# Fitting a nanobody to a helical face of ribosomal protein S20

How can one binding surface satisfy acidic, basic and greasy side chains that lie close together? That was the problem posed by this largely helical site on 30S ribosomal protein S20 from Bacillaceae. Burying hydrocarbon is generally favorable, but a polar group stripped of water needs a new partner.

Target sequence: MANTPQAVKRIKINGDKRKRNQAIRTDMRSAIRQVQTAVKAKNAEEAQEKLGTAISKIDKAVQRNILQKNNGDRKKSKLMQEVNSVK

Starting nanobody sequence: QVQLVESGGGLVQAGASLRLSCAASGSISSSSIYNMGWYRQAPGKQRELVAAIIPKYGFTNYADSVKGRFTISRDRAKNMVYLQMNSLKPEDTAVYYCNFILYIGGERYKSWGQGTQVTVSS

Predicted structure:
């Protein structure tokens, strides 16, 4: 195990990083969809809860340079407007 | 584990005001708190959202039945949320619960207080 060549170790590290970034992107998109689903169902409680989670996932994606800050801000603003419409 | 403690409930006459407070016990970072809310449950009824605030942005949401009468606010430094309840009506009688949603170490936590009774007599 510890005898693996340096090149093979570097390939595994890069592959793990790509998988982690893909998971962050998928997690963010799933959280956004959950807000939109709650809004469509007119469930104000669930929409508010899911909004908090979605904002957290968007902020994480921006922090990891997966999203540009302006793109993250637009996504958050749109979700806030959608949740506000459930009233 | 984070515990929430509500205070400020009581028995009042219709038209009166009350201010509810909710504090998180224990040491938590204000940046971990992603949503603060007040919910209420009257006997025989389902719990309903009264008001909520996203503390980082100050984004608020109110039930239609309390809009214009109730105001949610927070103190991020103290990890506290407040509900100012004006022009109280008998229909506002319920147990009021605060709720925080936290993100700690990538894990989501939903914490509830034990509730404070608000009774509005006519």
């Amino acid at each position: 195990m510890a005898n693996t060549p340096q090149a093979v170790k570097r390939i595994k590290i890069n592959g793990d990083k790509r998988k982690r970034n893909q998971a962050i992107r998928t997690d963010m998109r799933s959280a956004i969809r959950q807000v939109q689903t709650a809004v469509k169902a007119k469930n104000a409680e669930e929409a508010q809860e899911k909004l908090g989670t979605a904002i957290s996932k968007i902020d994480k994606a921006v922090q990891r340079n997966i999203l540009q800050k302006n793109n993250g801000d637009r996504k958050k603003s749109k979700l806030m407007q959608e949740v506000n419409s459930v009233k | 584990q984070v515990q929430l403690v509500e205070s400020g409930g009581g028995l009042v006459q219709a038209g009166a005001s009350l201010r509810l407070s909710c504090a998180a016990s224990g040491s938590i970072s204000s940046s971990s708190i992603y949503n603060m809310g007040w919910y209420r449950q009257a006997p025989g009824k389902q719990r309903e959202l009264v008001a909520a605030i996203i503390p980082k942005y100050g984004f608020t949401n109110y039930a239609d039945s309390v809009k214009g009468r109730f105001t949610i606010s927070r103190d991020r430094a103290k990890n506290m949320v407040y509900l100012q309840m004006n022009s109280l009506k008998p229909e506002d009688t319920a147990v009021y619960y605060c709720n925080f949603i936290l993100y700690i170490g990538g894990e989501r936590y939903k914490s509830w207080g034990q509730g404070t009774q608000v009774t509005v007599s006519s």

All structures and binding effects here were computed, not measured. Residues are numbered sequentially along each chain, without an antibody numbering scheme.

In the starting model, the binder's CDR2 loop lay against target L51 and M80, while basic residues in CDR3 and the framework paired with target E49 and E45. Each round was compared with the parent sequence, meaning the best design up to that point.

## Round 1: F to L at position 59, Y to K at position 103

Putting leucine in CDR2 and lysine in CDR3 made the modelled interaction much weaker. Binder F59 had packed against target M80, while binder Y103 had only grazed target T53 and S56. The variant could not be placed reliably. Either the smaller hydrophobic surface or the new charge could have been responsible, and both edits were dropped.

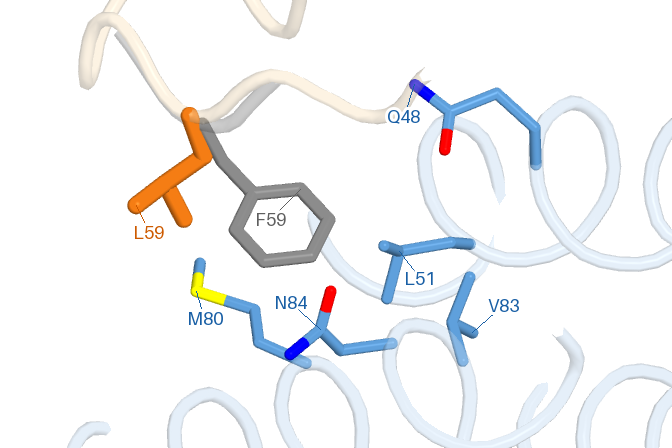
F to L at position 59, overlaid on the parent pose near target L51 and M80, with the old side chain gray, the new one orange and target residues blue. Here and below, any dashes link polar atoms that lie close in one sampled model; the description keeps to bonds found in a majority of the models.

## Round 2: N to Y at position 61

With tyrosine at this CDR2 position, the modelled interaction was essentially unchanged. Binder N61 had brushed target Q48 and V83, whereas Y61 packed on target A44 and hydrogen-bonded to the backbone of target V86. Binder N35 also shifted its hydrogen bond from the side chain of target Q48 to its backbone. The added contacts brought no net benefit, so N61 stayed.

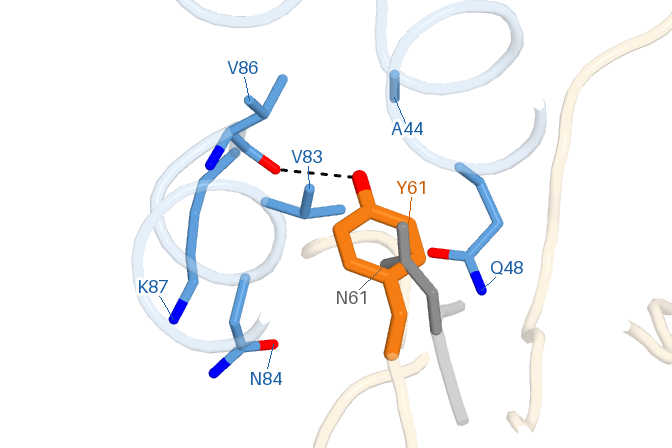
N to Y at position 61, with target A44, Q48, V83 and V86.

## Round 3: Y to H at position 34, N to Y at position 35

The modelled interaction weakened sharply after these neighboring CDR1 edits, and they were discarded. Binder Y34 had rested on target S56, and binder N35 had hydrogen-bonded to target Q48. No dependable pose emerged for the variant. A bulky ring may have fitted poorly in place of the small amide, although the histidine could also have contributed.

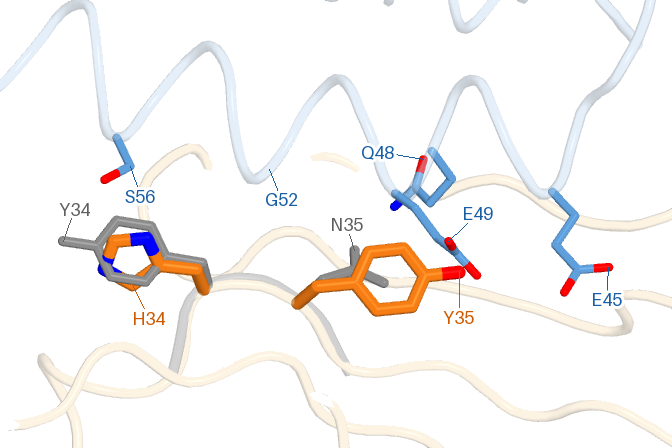
Y to H at position 34 and N to Y at position 35, overlaid on the parent pose near target Q48 and S56.

## Round 4: I to A at position 53, I to F at position 54

Shrinking one CDR2 isoleucine and enlarging the next gave a far weaker modelled interaction. Binder I53 had hardly reached target Q48, but binder I54 had packed on target L51. The variant's placement was uncertain, so a loss of loop support could not be distinguished from crowding at the interface. Both isoleucines were retained.

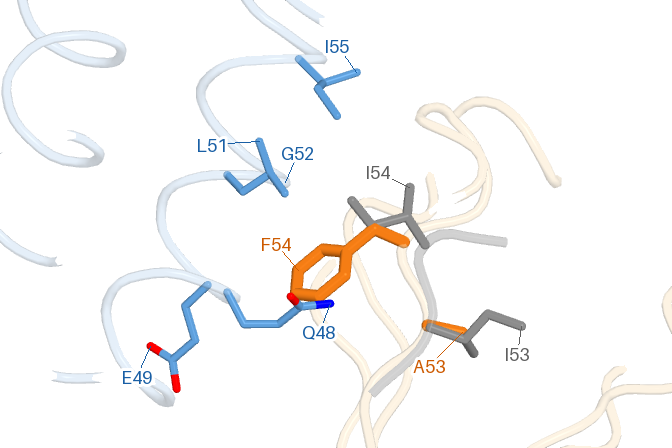
I to A at position 53 and I to F at position 54, overlaid on the parent pose near target Q48, L51 and I55.

## Round 5: Y to D at position 34, K to R at position 56

Aspartate in CDR1 together with arginine in CDR2 strengthened the modelled interaction. Where binder Y34 had packed on target S56, D34 hydrogen-bonded to it and settled against target G52. Binder R56 kept the lysine's salt bridge to target D59. Elsewhere, hydrogen bonds around target Q48 and E45 rearranged, and binder R47 lost its salt bridge to the latter.

Glycine leaves the helix surface exposed, which may have suited a short side chain, but this round could not separate the two edits. Both entered the parent sequence.

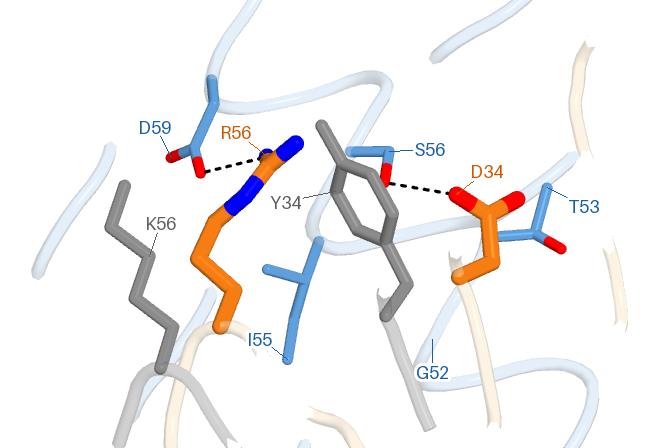
Y to D at position 34 and K to R at position 56, with target G52, S56 and D59.

## Round 6: A to G at position 52, Y to Q at position 103

Glycine in CDR2 with glutamine in CDR3 left the modelled interaction much weaker. Binder A52 had packed on target Q48, which glycine scarcely touched. Binder Y103 had hydrogen-bonded to target K57 in the parent sequence, but glutamine only skimmed target T53 and K57. Either loss could have mattered, and neither edit was kept.

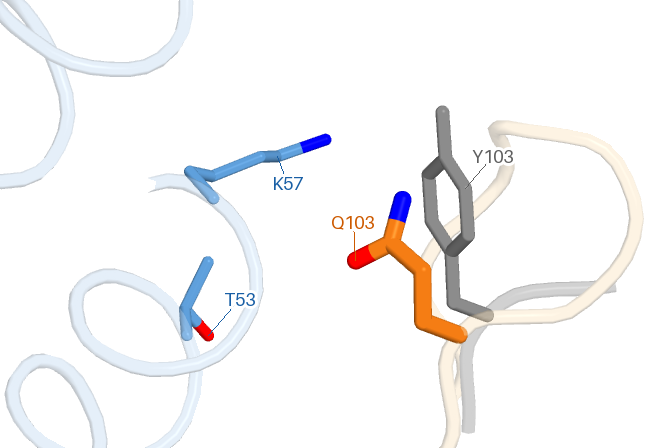
Y to Q at position 103, with target T53 and K57.

## Round 7: T to D at position 60

The modelled interaction grew stronger with this CDR2 aspartate, which was carried forward. Binder T60 had made a backbone hydrogen bond to target K87, yet D60 merely grazed target N84, so its own contacts did not explain the gain.

The effect may have been indirect. Binder N35 regained its hydrogen bond to the side chain of target Q48, binder L49 packed on that glutamine, and binder R47 paired again with target E45. Some contacts disappeared, including the hydrogen bond from binder Y57 to target K76.

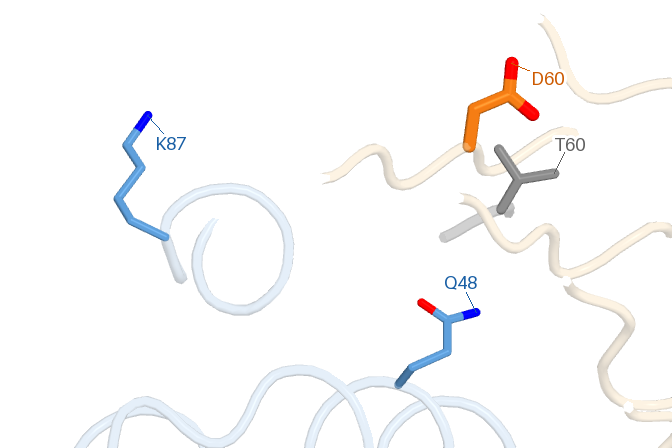
T to D at position 60, with target Q48 and K87.

## Round 8: I to V at position 54, I to K at position 101

Replacing these CDR2 and CDR3 isoleucines greatly weakened the modelled interaction. Binder I54 had packed on target L51, and binder I101 on target E49. Lysine might seem a natural partner for that glutamate, but the variant had no reliable pose. Lost packing at either position was a plausible cause, and the parent sequence stood.

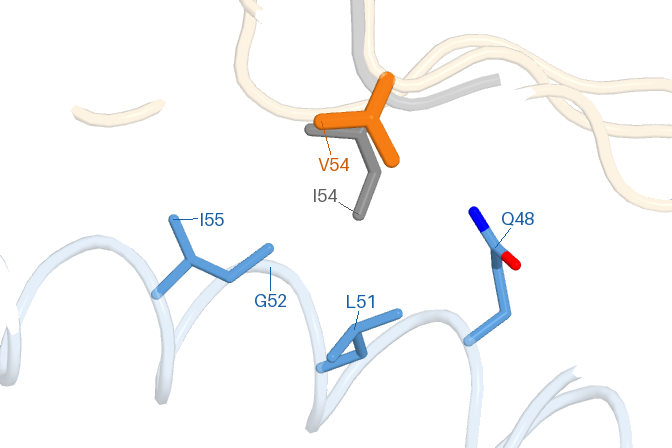
I to V at position 54, overlaid on the parent pose near target L51 and I55.

## Round 9: D to Y at position 34

Restoring the original CDR1 tyrosine made the modelled interaction far weaker. Binder D34 had sat against target G52, whereas Y34 packed on target I55 and S56. Binder Y57 and Y103 gained hydrogen bonds, but framework residues L49 and W112 lost their packing on target Q48 and E45. The ring may have kept the framework from seating closely. This single reversion showed that D34 mattered in the parent sequence, and it stayed.

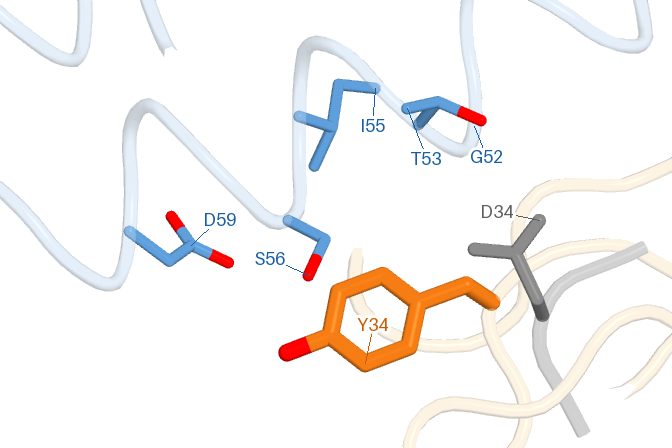
D to Y at position 34, with target G52, I55 and S56.

## Round 10: A to R at position 52

Arginine at this CDR2 position weakened the modelled interaction severely and was rejected. Binder A52 had fitted its methyl group against target Q48, while the variant could not be positioned with confidence. There was probably too little room for a long, charged side chain, even with target E49 nearby.

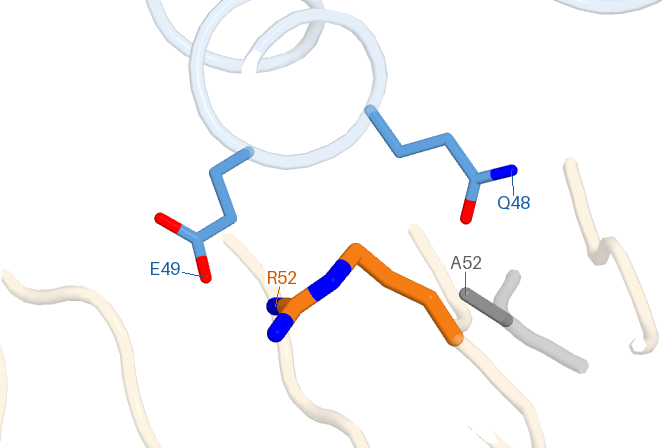
A to R at position 52, with target Q48 and E49.

## Round 11: Y to G at position 103

A much weaker modelled interaction followed the removal of this CDR3 side chain. The hydrogen bond from binder Y103 to target K57 vanished, glycine made no lasting contact, and binder L49 came away from target Q48. Tyrosine, which was retained, probably supplied useful reach and may also have steadied the loop.

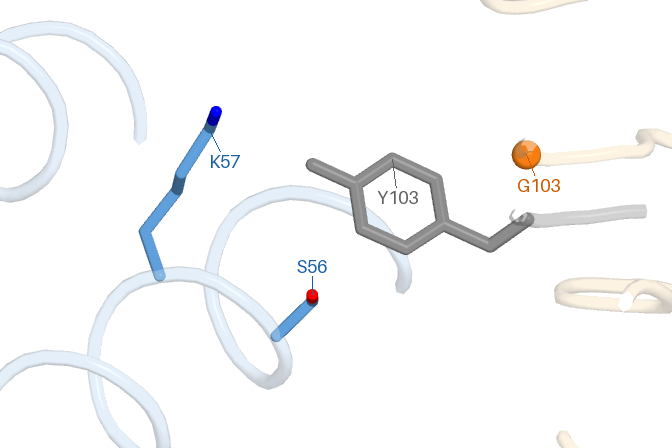
Y to G at position 103, with target S56 and K57.

## Round 12: A to N at position 52, I to V at position 54

This CDR2 pair made the modelled interaction far weaker and was set aside. Binder A52 and I54 had packed on target Q48 and L51, respectively, but the variant yielded no trustworthy pose. Asparagine added polar bulk while valine shortened a hydrophobic contact, and their effects could not be separated.

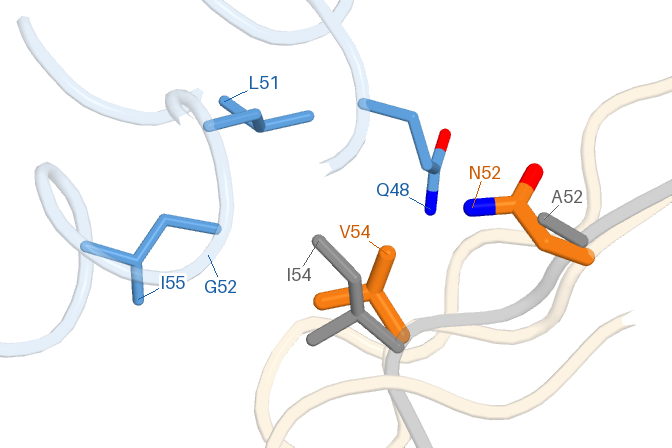
A to N at position 52 and I to V at position 54, overlaid on the parent pose near target Q48 and L51.

## Round 13: D to K at position 34

Reversing this CDR1 charge caused a large drop in the strength of the modelled interaction. Binder D34 had packed on target G52, but K34 found no stable partner. Binder K110 gained a salt bridge to target E45, while binder L49 lost its packing on target Q48. Like tyrosine, lysine may have been too large, and neither offered a negative charge. Aspartate remained.

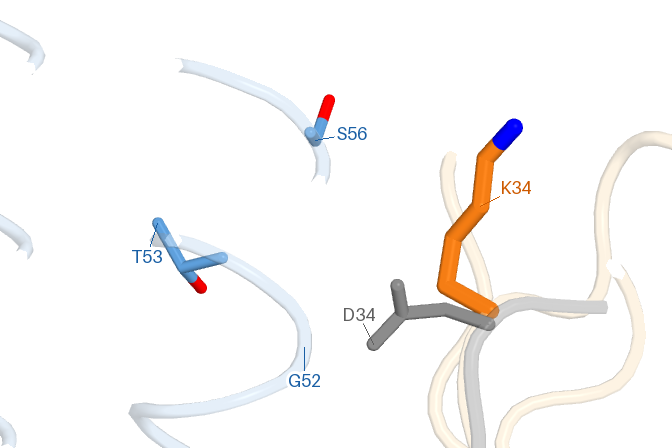
D to K at position 34, with target G52, T53 and S56.

## Round 14: Y to E at position 57

Glutamate at this CDR2 position gave a stronger modelled interaction and joined the parent sequence. Binder Y57 had packed on target I55, K76 and M80 and hydrogen-bonded to target D59. Binder E57 preserved that packing and added a salt bridge to target K76. The new attraction apparently outweighed both the lost hydrogen bond and the like charge of target D59 nearby.

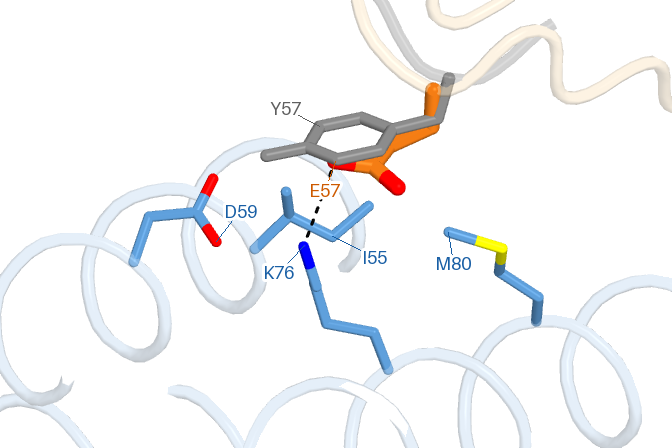
Y to E at position 57, with target I55, D59, K76 and M80.

## Round 15: N to L at position 35, D to M at position 60

With hydrophobic residues at these CDR1 and CDR2 positions, the modelled interaction became much weaker. Binder N35 had hydrogen-bonded to both the backbone and side chain of target Q48, whereas L35 could only pack on target Q48 and E49. Binder D60 had grazed target N84, and M60 barely met target Q48. The salt bridge from binder R47 to target E45 also disappeared.

Losing the amide's hydrogen bonds was a plausible cause, but so was undoing the earlier gain from D60. Neither edit was adopted.

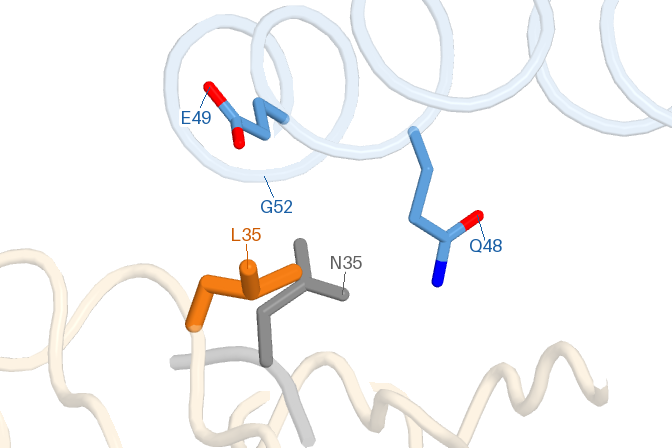
N to L at position 35, with target Q48, E49 and G52.

## Round 16: E to L at position 57

The modelled interaction weakened when leucine replaced this CDR2 glutamate, so E57 was kept. Binder L57 still packed on target I55 but lost the contacts with target K76 and M80, including the salt bridge. Binder I54 also lost its packing on target I55. Relieving the repulsion from target D59 evidently did not compensate.

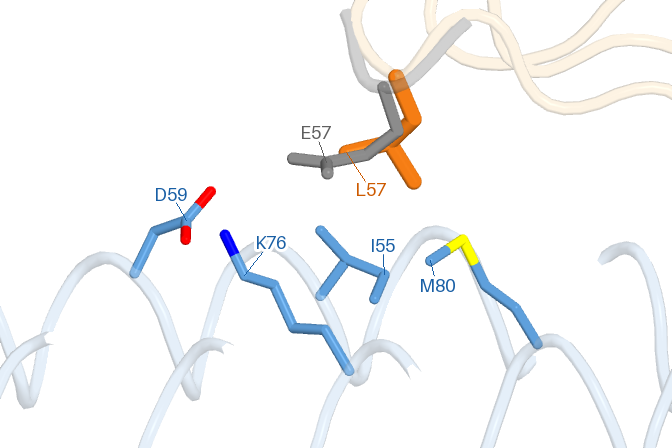
E to L at position 57, with target I55, D59, K76 and M80.

## The resulting design

The best design came from round 14 and carried Y to D at position 34, K to R at position 56, Y to E at position 57 and T to D at position 60. Its modelled interaction was much stronger than that of the starting nanobody, and its interface was predicted with confidence.

Final nanobody sequence: QVQLVESGGGLVQAGASLRLSCAASGSISSSSIDNMGWYRQAPGKQRELVAAIIPREGFDNYADSVKGRFTISRDRAKNMVYLQMNSLKPEDTAVYYCNFILYIGGERYKSWGQGTQVTVSS

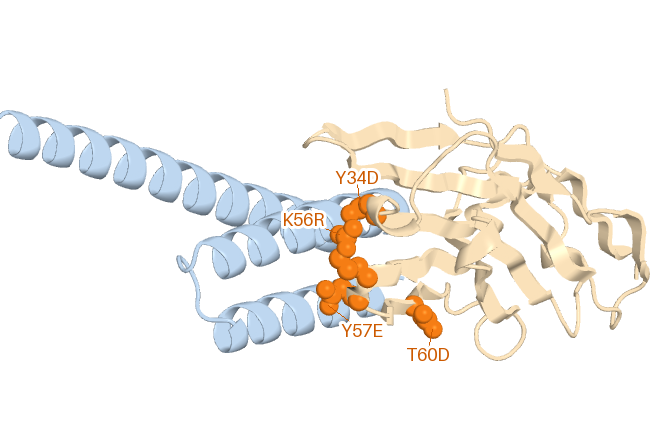
The whole final complex, with the target pale blue, the binder pale orange and side chains that differ from the start shown as orange spheres.

## What this target wants from a binder

The predictions favored a short acidic side chain at binder position 34, against target G52, and a glutamate at binder position 57 that could pair with target K76 while packing on target I55 and M80. They also favored binder D60, apparently indirectly, and binder Y103 over glycine. The contribution of binder R56 was never isolated.

Target Q48 was a hub of the modelled interface, with hydrogen bonds from binder N35 and N61 and packing from binder L49 and A52. Hydrophobic binder I54 and F59 covered target L51, extending to target I55 and M80, respectively. Basic binder R47 and K110 paired with target E45 and E49, and binder I101 packed on the latter. Binder N35, I54, F59 and I101 looked worth preserving, although they were only ever changed alongside another residue.

The predictions argued against tyrosine or lysine at binder position 34, arginine at 52, glycine at 103 and leucine in place of glutamate at 57. Overall, they favored close fit and well-placed charge over added bulk.